The target here is a YlbF family regulator from Lachnospiraceae bacterium, and the sequence shown may be only one domain of it. Every structure and every outcome below was computed, not measured, so nothing here is experimental evidence of binding.

The binder's site on the target is built mostly from helices. One stretch offers L44, R45, I48, Y49, L51, Y52 and D53. Another offers L60, L61, T64, L67, Q68 and Y71, and a third L84, E87, T88, I91, L92 and R95. It is a largely greasy surface, rich in leucine and tyrosine, with charges dotted around it. D111 and M112, near the target's tail, also come close.

Target: MSSIQKSTEDLIESVKSGAAYRRYRKCEKALKKYPGLSEKLDKLRGDIYRLYDGSNSEELLENTEELQRMYQEMHKIPEVNAYLEAETELILQVRNIYRRLVGEVGIEPPDM

The binder is a 73-residue miniprotein with three helices. Its second and third helices make most of the contacts. Each variant below was compared with the template, meaning the best design up to that point.

Starting design: DSEREEMEARFREAFRDAIGGLPPEHQERITRFIDLLLEKAREYSRDSDDDEDYEQRLEFLKGIVMLLIRRLI

## P23F, L37S and R70F

If the binder takes on P23F, L37S and R70F together, its complex with the target is predicted to be less stable. The template stayed as it was. In the loop before helix 2, P23 had rested on the target's R95, while F23 found no steady partner. On helix 2, position 37 stayed at the fringe of the site either way. On helix 3, R70 had touched L84 and T88 and hydrogen-bonded to T88; F70 leaned on R45, E87 and I91 instead. Losing a positive charge near E87 may have hurt, but the three edits can't be separated.

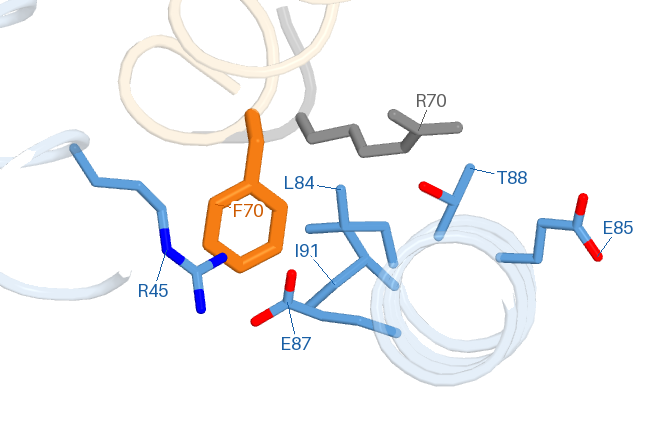
Close-up of R70F, with the old side chain in gray, the new one in orange and target residues including R45, E87, T88 and I91 in blue. Each close-up shows one of several predicted models, with close polar atoms joined by dashes; the text goes by what most predictions agree on, which may be fewer bonds.

## S45T

As far as binding the target goes, S45T was predicted to be beneficial, and it was carried forward into the template. Position 45, near the end of helix 2, had no steady target contact before or after. Elsewhere, H26 gained a contact with the target's Y52, while G21's backbone hydrogen bond to R95 and L67's contact with R45 were lost. These shifts don't clearly explain the gain.

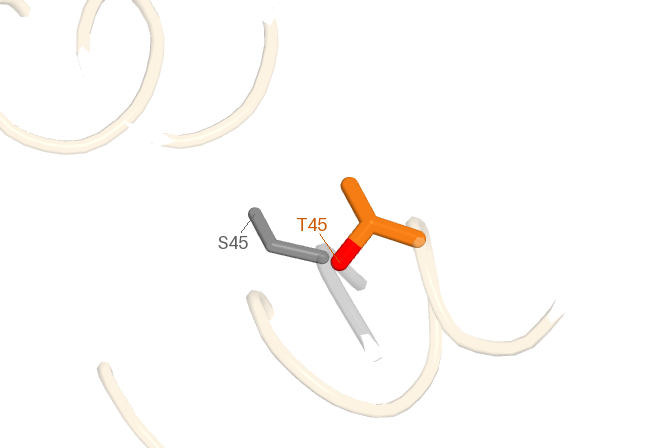
Close-up of S45T, where no target residue is close enough to be drawn.

## P23K, K40I and L67V

The variant with P23K, K40I and L67V was compared with the template, and its predicted binding was judged far worse. The template was kept. P23 had sat loosely by D111 and M112, K40 on helix 2 had rested on S57, and L67 on helix 3 had nestled against L44, I48, Y71 and L84. The variant's placement on the target was too uncertain to read new contacts. Valine is smaller than leucine and might fill that greasy spot less well, but the blame can't be assigned to any one edit.

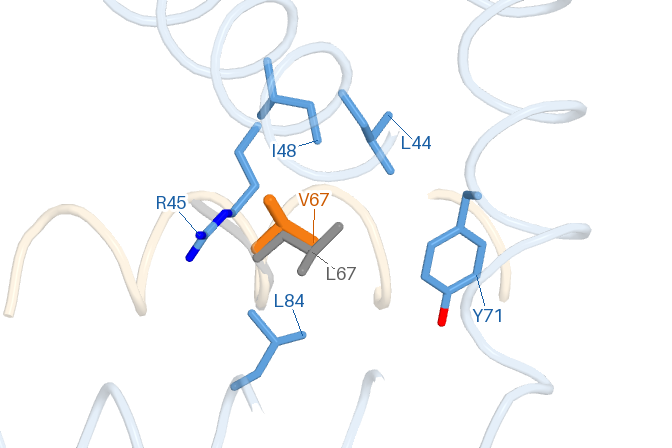
Close-up of L67V, laid onto the earlier design's pose, with the target's L44, R45, I48, Y71 and L84.

## D17E

The D17E variant was expected to bind on par with the template, which did not change. Position 17 is on helix 1 and had no steady target contact with either side chain. Both residues are acidic, and glutamate is only slightly longer, which fits a neutral result.

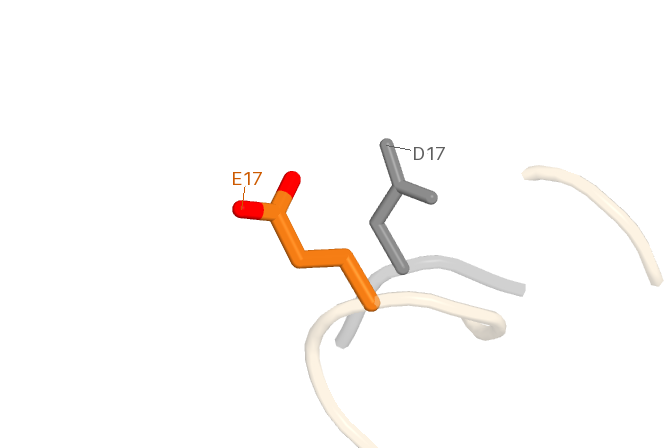
Close-up of D17E, where no target residue is close enough to be drawn.

## F33S

With F33S in the binder, the complex was predicted to be far less stable, so the template was kept. F33, on helix 2, had pressed its ring against the target's Y52. No dependable pose came out for the variant, so its own contacts can't be described. A likely reason is that serine is small and polar, and replaces a large greasy ring beside an aromatic residue.

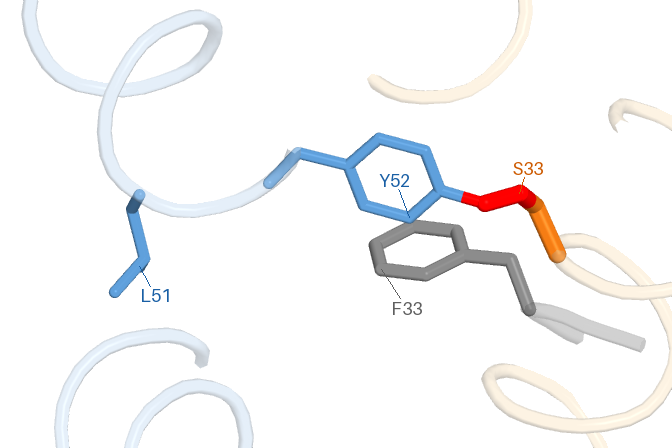
Close-up of F33S beside the target's L51 and Y52.

## R29K, I30F and F33H

For binding this target, the combination of R29K, I30F and F33H was predicted to be strongly detrimental. None of it was kept. All three positions are on helix 2 and all had touched Y52. R29 had also formed a salt bridge with D53 and a hydrogen bond to that residue's backbone. The variant's pose was again too uncertain to interpret. Histidine is more polar than phenylalanine, which may have counted against it at position 33, but the edits came together and share the result.

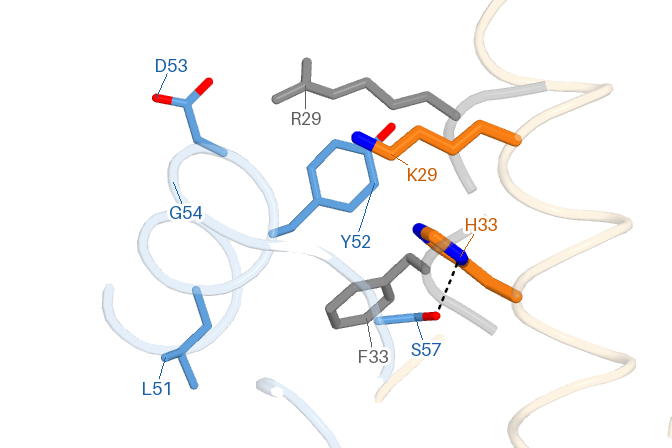
Close-up of R29K and F33H near the target's Y52, D53 and S57.

## K40M, G63F and I73M

The variant with K40M, G63F and I73M was set against the template, and its predicted binding was judged better. All three edits were carried forward. On helix 2, K40 had rested on S57, while M40 reached L60 and L61. On helix 3, G63 had only grazed Y71; F63 leaned on Y71 and H75. At the binder's end, I73 had touched I91 and L92, and M73 touched T88 and L92, with its backbone hydrogen bond to R95 kept. R57 also gained a hydrogen bond to Q68. The large ring at 63, where glycine had no side chain to offer, may have helped, though this trial can't isolate it.

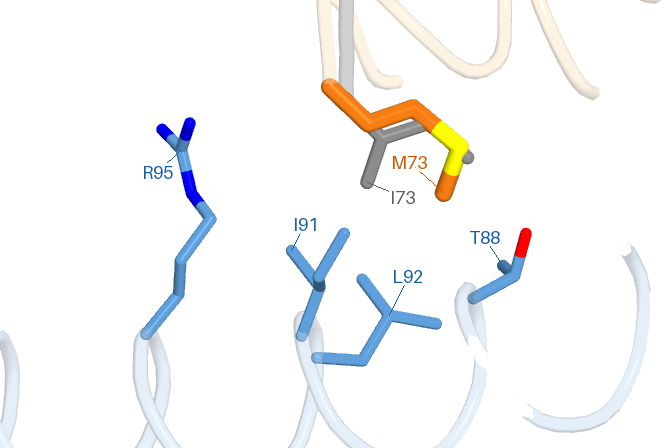
Close-up of I73M with the target's T88, I91, L92 and R95.

## R70K

The R70K variant was predicted to bind more strongly than the template, and K70 was carried forward. On helix 3, R70 had been touching only L84. K70 sat against E87 and T88, with a salt bridge to E87, a hydrogen bond to T88 and another to the backbone of L84. The target's R45 was an unhelpful like charge nearby. The probable reason for the gain is the attraction between lysine's positive charge and E87.

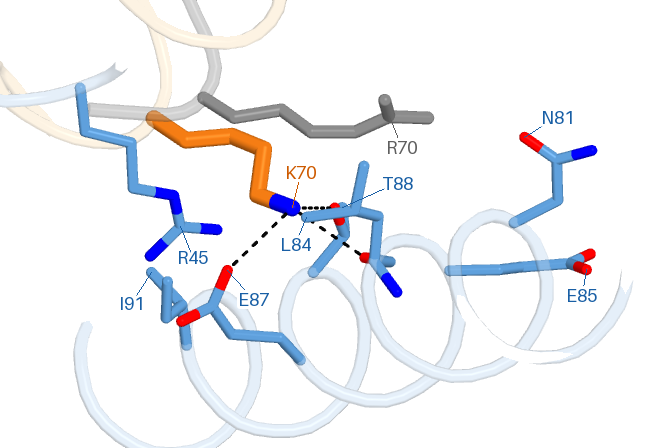
Close-up of R70K with the target's R45, L84, E87 and T88.

## D17E on the newer template

Should the updated binder acquire D17E, its complex with the target is predicted to be less stable. The template kept D17. Position 17 still had no steady target contact with either residue. Elsewhere, I30 gained a contact with Y52 and K70 lost its packing against E87. That loss may have contributed, but the contacts don't settle why this edit fared worse here than on the earlier template.

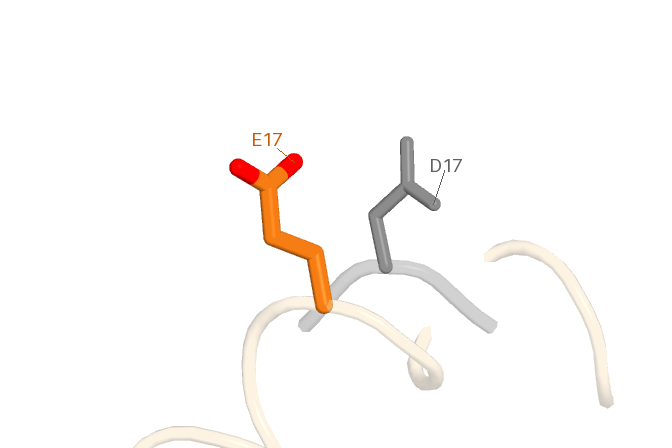
Close-up of D17E on the newer template, where no target residue is close enough to be drawn.

## L36A, L37N and R71N

Together, L36A, L37N and R71N were predicted to be strongly detrimental to binding, and the template was kept. On helix 2, L36 had covered S57 and L60, but A36 hardly reached the target; L37 had touched L60, and N37 touched L61. On helix 3, R71 and N71 both rested on Y49. The binder also shifted its pose, losing H26's contacts with Y52 and R29's salt bridge with D53. Trimming greasy bulk beside L60 is a plausible cause, but no single edit can be blamed.

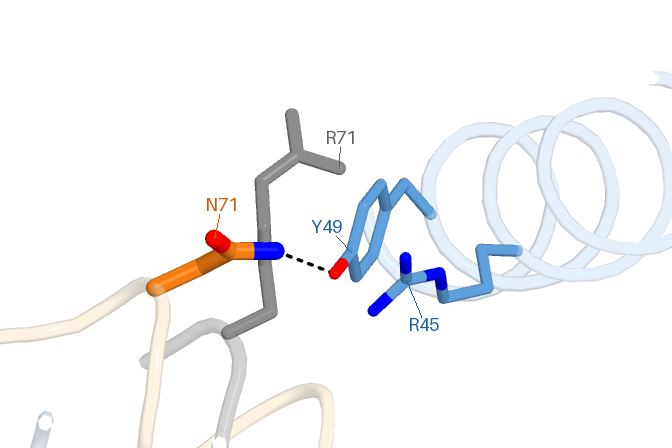
Close-up of R71N with the target's R45 and Y49.

## H26E, R57D and L72P

The variant with H26E, R57D and L72P was compared with the template and judged far worse in predicted binding. The template stayed put. On helix 2, H26 had both touched and hydrogen-bonded to Y52; E26 kept only the hydrogen bond. On helix 3, R57 had hydrogen-bonded to Q68, while D57 did so to Y71 and H75. L72 had rested on Y49 and Y52, and P72 made no steady contact. The pose shifted too. Proline tends to disrupt helices, which may have mattered most, though the edits weren't tested apart.

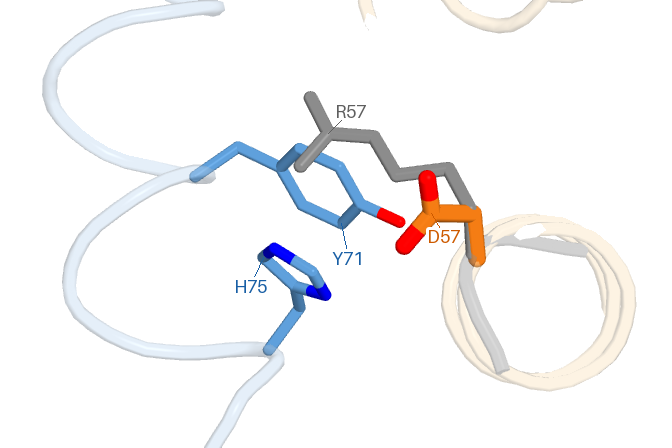
Close-up of R57D, with the old binder laid onto the new pose, beside the target's Y71 and H75.

## G20A

The G20A variant was expected to bind about as well as the template, which was left unchanged. Position 20, at the end of helix 1, had no steady target contact before or after. Adding one small methyl group away from the interface would plausibly change little.

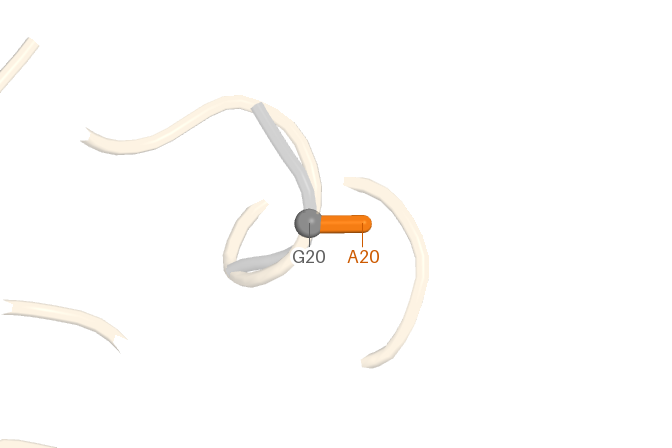
Close-up of G20A, where no target residue is close enough to be drawn.

## Y44K

If Y44K is made, the complex with the target is predicted to be less stable, so the template kept Y44. This helix 2 residue had no steady target contact, whereas K44 rested on E65 and formed a salt bridge with it. At the same time, H26 lost its contacts with Y52 and R29 lost its salt bridge with D53. The new charge pair probably didn't make up for those losses.

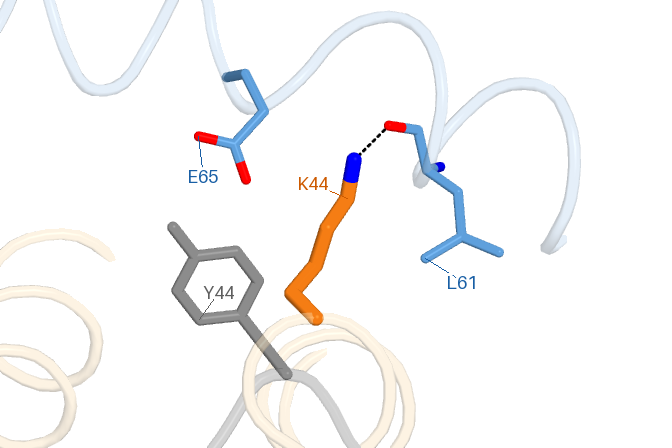
Close-up of Y44K with the target's L61 and E65.

## E59S

For target binding, E59S was predicted to be detrimental, and it was not kept. On helix 3, E59 had sat at the margin near Y71, while S59 hydrogen-bonded to Y71. H26 again lost its contacts with Y52, and R29 lost its salt bridge with D53, although R71 picked up one with D53. The loss around Y52 may outweigh the new hydrogen bond, but the contacts leave room for doubt.

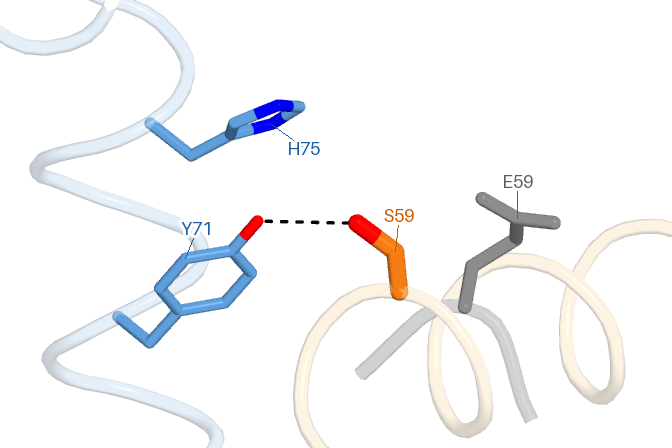
Close-up of E59S with the target's Y71 and H75.

## M40D

The M40D variant was weighed against the template, and its predicted binding was judged equivalent. M40 stayed in the template. On helix 2, M40 had rested on L60 and L61; D40 kept only L61. K70 lost its packing on E87, while Y44 gained a hydrogen bond to Q68 and R57 one to T64. Gains and losses may have roughly cancelled.

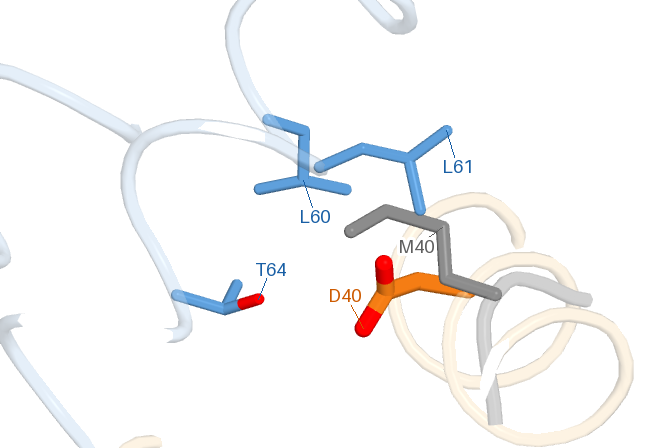
Close-up of M40D with the target's L60, L61 and T64.

## R71I

The R71I variant was predicted to bind more weakly than the template, which kept R71. On helix 3, R71 had rested on Y49; I71 touched both Y49 and R45. Despite that extra contact, L36 let go of S57, L67 of R45 and L68 of Y49. Giving up arginine's long, charged side chain for a short, greasy one is the likely drawback.

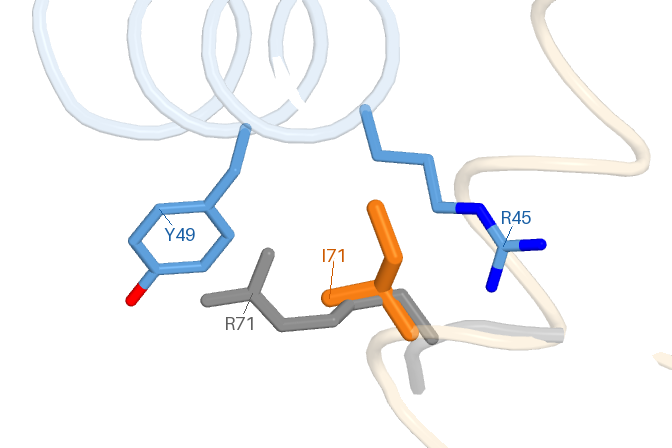
Close-up of R71I with the target's R45 and Y49.

## F33Y

Were the binder to carry F33Y, its complex with the target is predicted to be far less stable. F33 was retained. Both F33 and Y33 touched Y52 and L60, so the direct contacts looked much the same. H26, however, lost its contacts with Y52, and R29 lost its hydrogen bond to the backbone of D53. Tyrosine adds a polar hydroxyl to the ring, which this greasy spot may not tolerate.

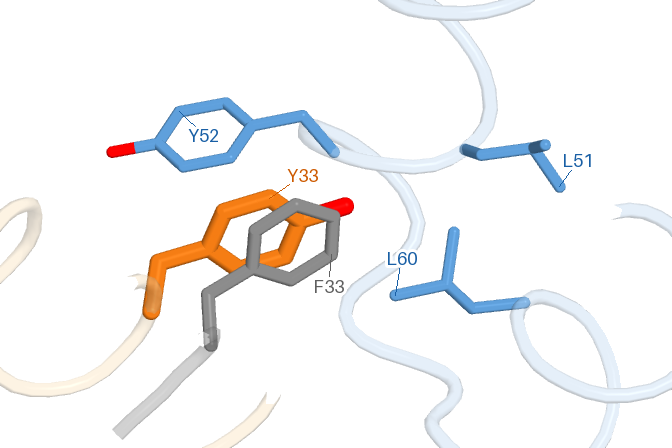
Close-up of F33Y with the target's L51, Y52 and L60.

## I30V, F33L and R71Q

In combination, I30V, F33L and R71Q were predicted to be strongly detrimental to binding, and the template was kept. On helix 2, I30 had brushed Y52 and V30 settled against it, while L33 kept F33's contact with Y52 but lost the one with L60. On helix 3, R71 had rested on Y49; Q71 moved to R45 and hydrogen-bonded to its backbone. Losing the ring at 33 and the charge at 71 could both have hurt, and the trial doesn't say how much each did.

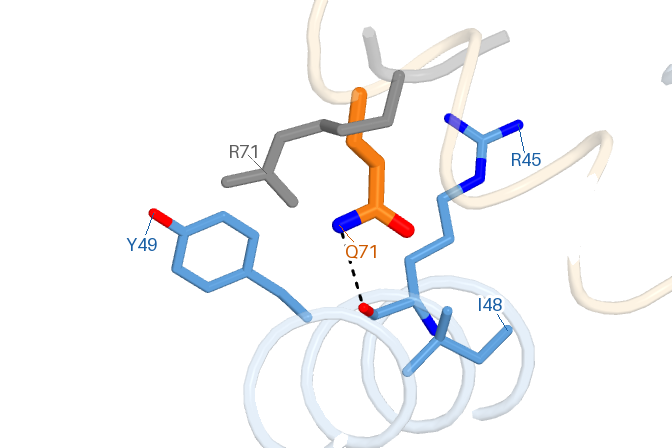
Close-up of R71Q with the target's R45, I48 and Y49.

## F63L

The F63L variant was compared with the template, and its predicted binding was judged far worse. F63 was retained. On helix 3, F63 had leaned on Y71 and L84, whereas L63 touched N81, L84 and E85. The pose shifted, and R29's salt bridge with D53 and F33's contact with L60 were lost. Leucine is greasy too, so the likely shortfall is the missing aromatic ring beside Y71.

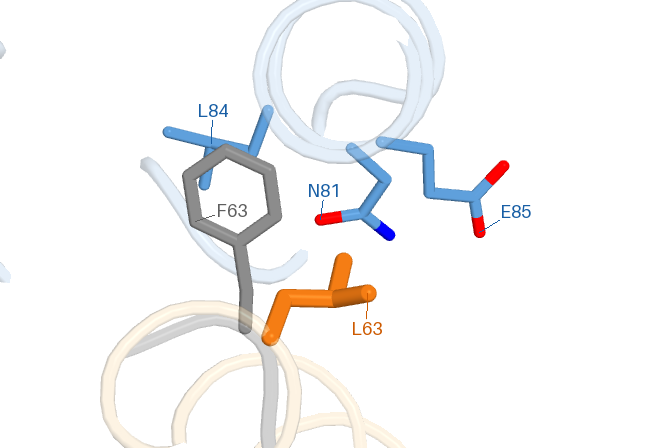
Close-up of F63L, with the old binder laid onto the new pose, beside the target's N81, L84 and E85.

## The best design and what this target wants

The best design was the template as it stood after R70K. It carries five changes from the start: K40M, S45T, G63F, R70K and I73M. Its predicted binding was far better than the starting design's.

Final design: DSEREEMEARFREAFRDAIGGLPPEHQERITRFIDLLLEMAREYTRDSDDDEDYEQRLEFLKFIVMLLIKRLM

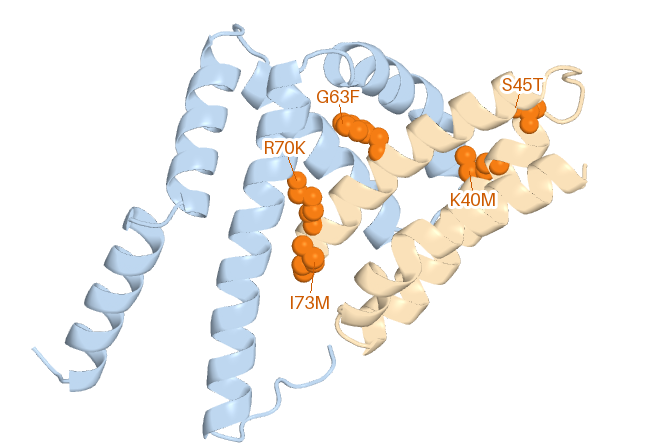
The whole final complex, with the target in pale blue, the binder in pale orange and the side chains that differ from the start as orange spheres.

The predictions favor a binder that covers the target's leucines and tyrosines with greasy side chains and places positive charges beside its acidic residues.

Position 33 gives the firmest lesson. It wants phenylalanine, against Y52 and L60. Serine and tyrosine each fared far worse alone, and histidine and leucine did so in combinations. Position 63 also favors phenylalanine, beside Y71 and L84: leucine alone was much worse, though the original gain from glycine came with two other edits.

Position 70 favors lysine, which can pair with E87. Position 71 favors arginine over isoleucine, while asparagine and glutamine appeared only in losing combinations. R29, paired with D53, and H26, against Y52, look worth keeping, but neither was tested alone. The same caution applies to the greasy contacts made by L36, L37, L67 and L72. Position 40 seems tolerant, since methionine and aspartate came out equal.

The things to avoid are polar groups at position 33, the loss of the ring at 63, and probably proline within helix 3. A new contact is not a gain in itself: Y44K and E59S each made one and were still predicted to bind worse. Nor are positions away from the target free to change, as S45T and the two trials of D17E show.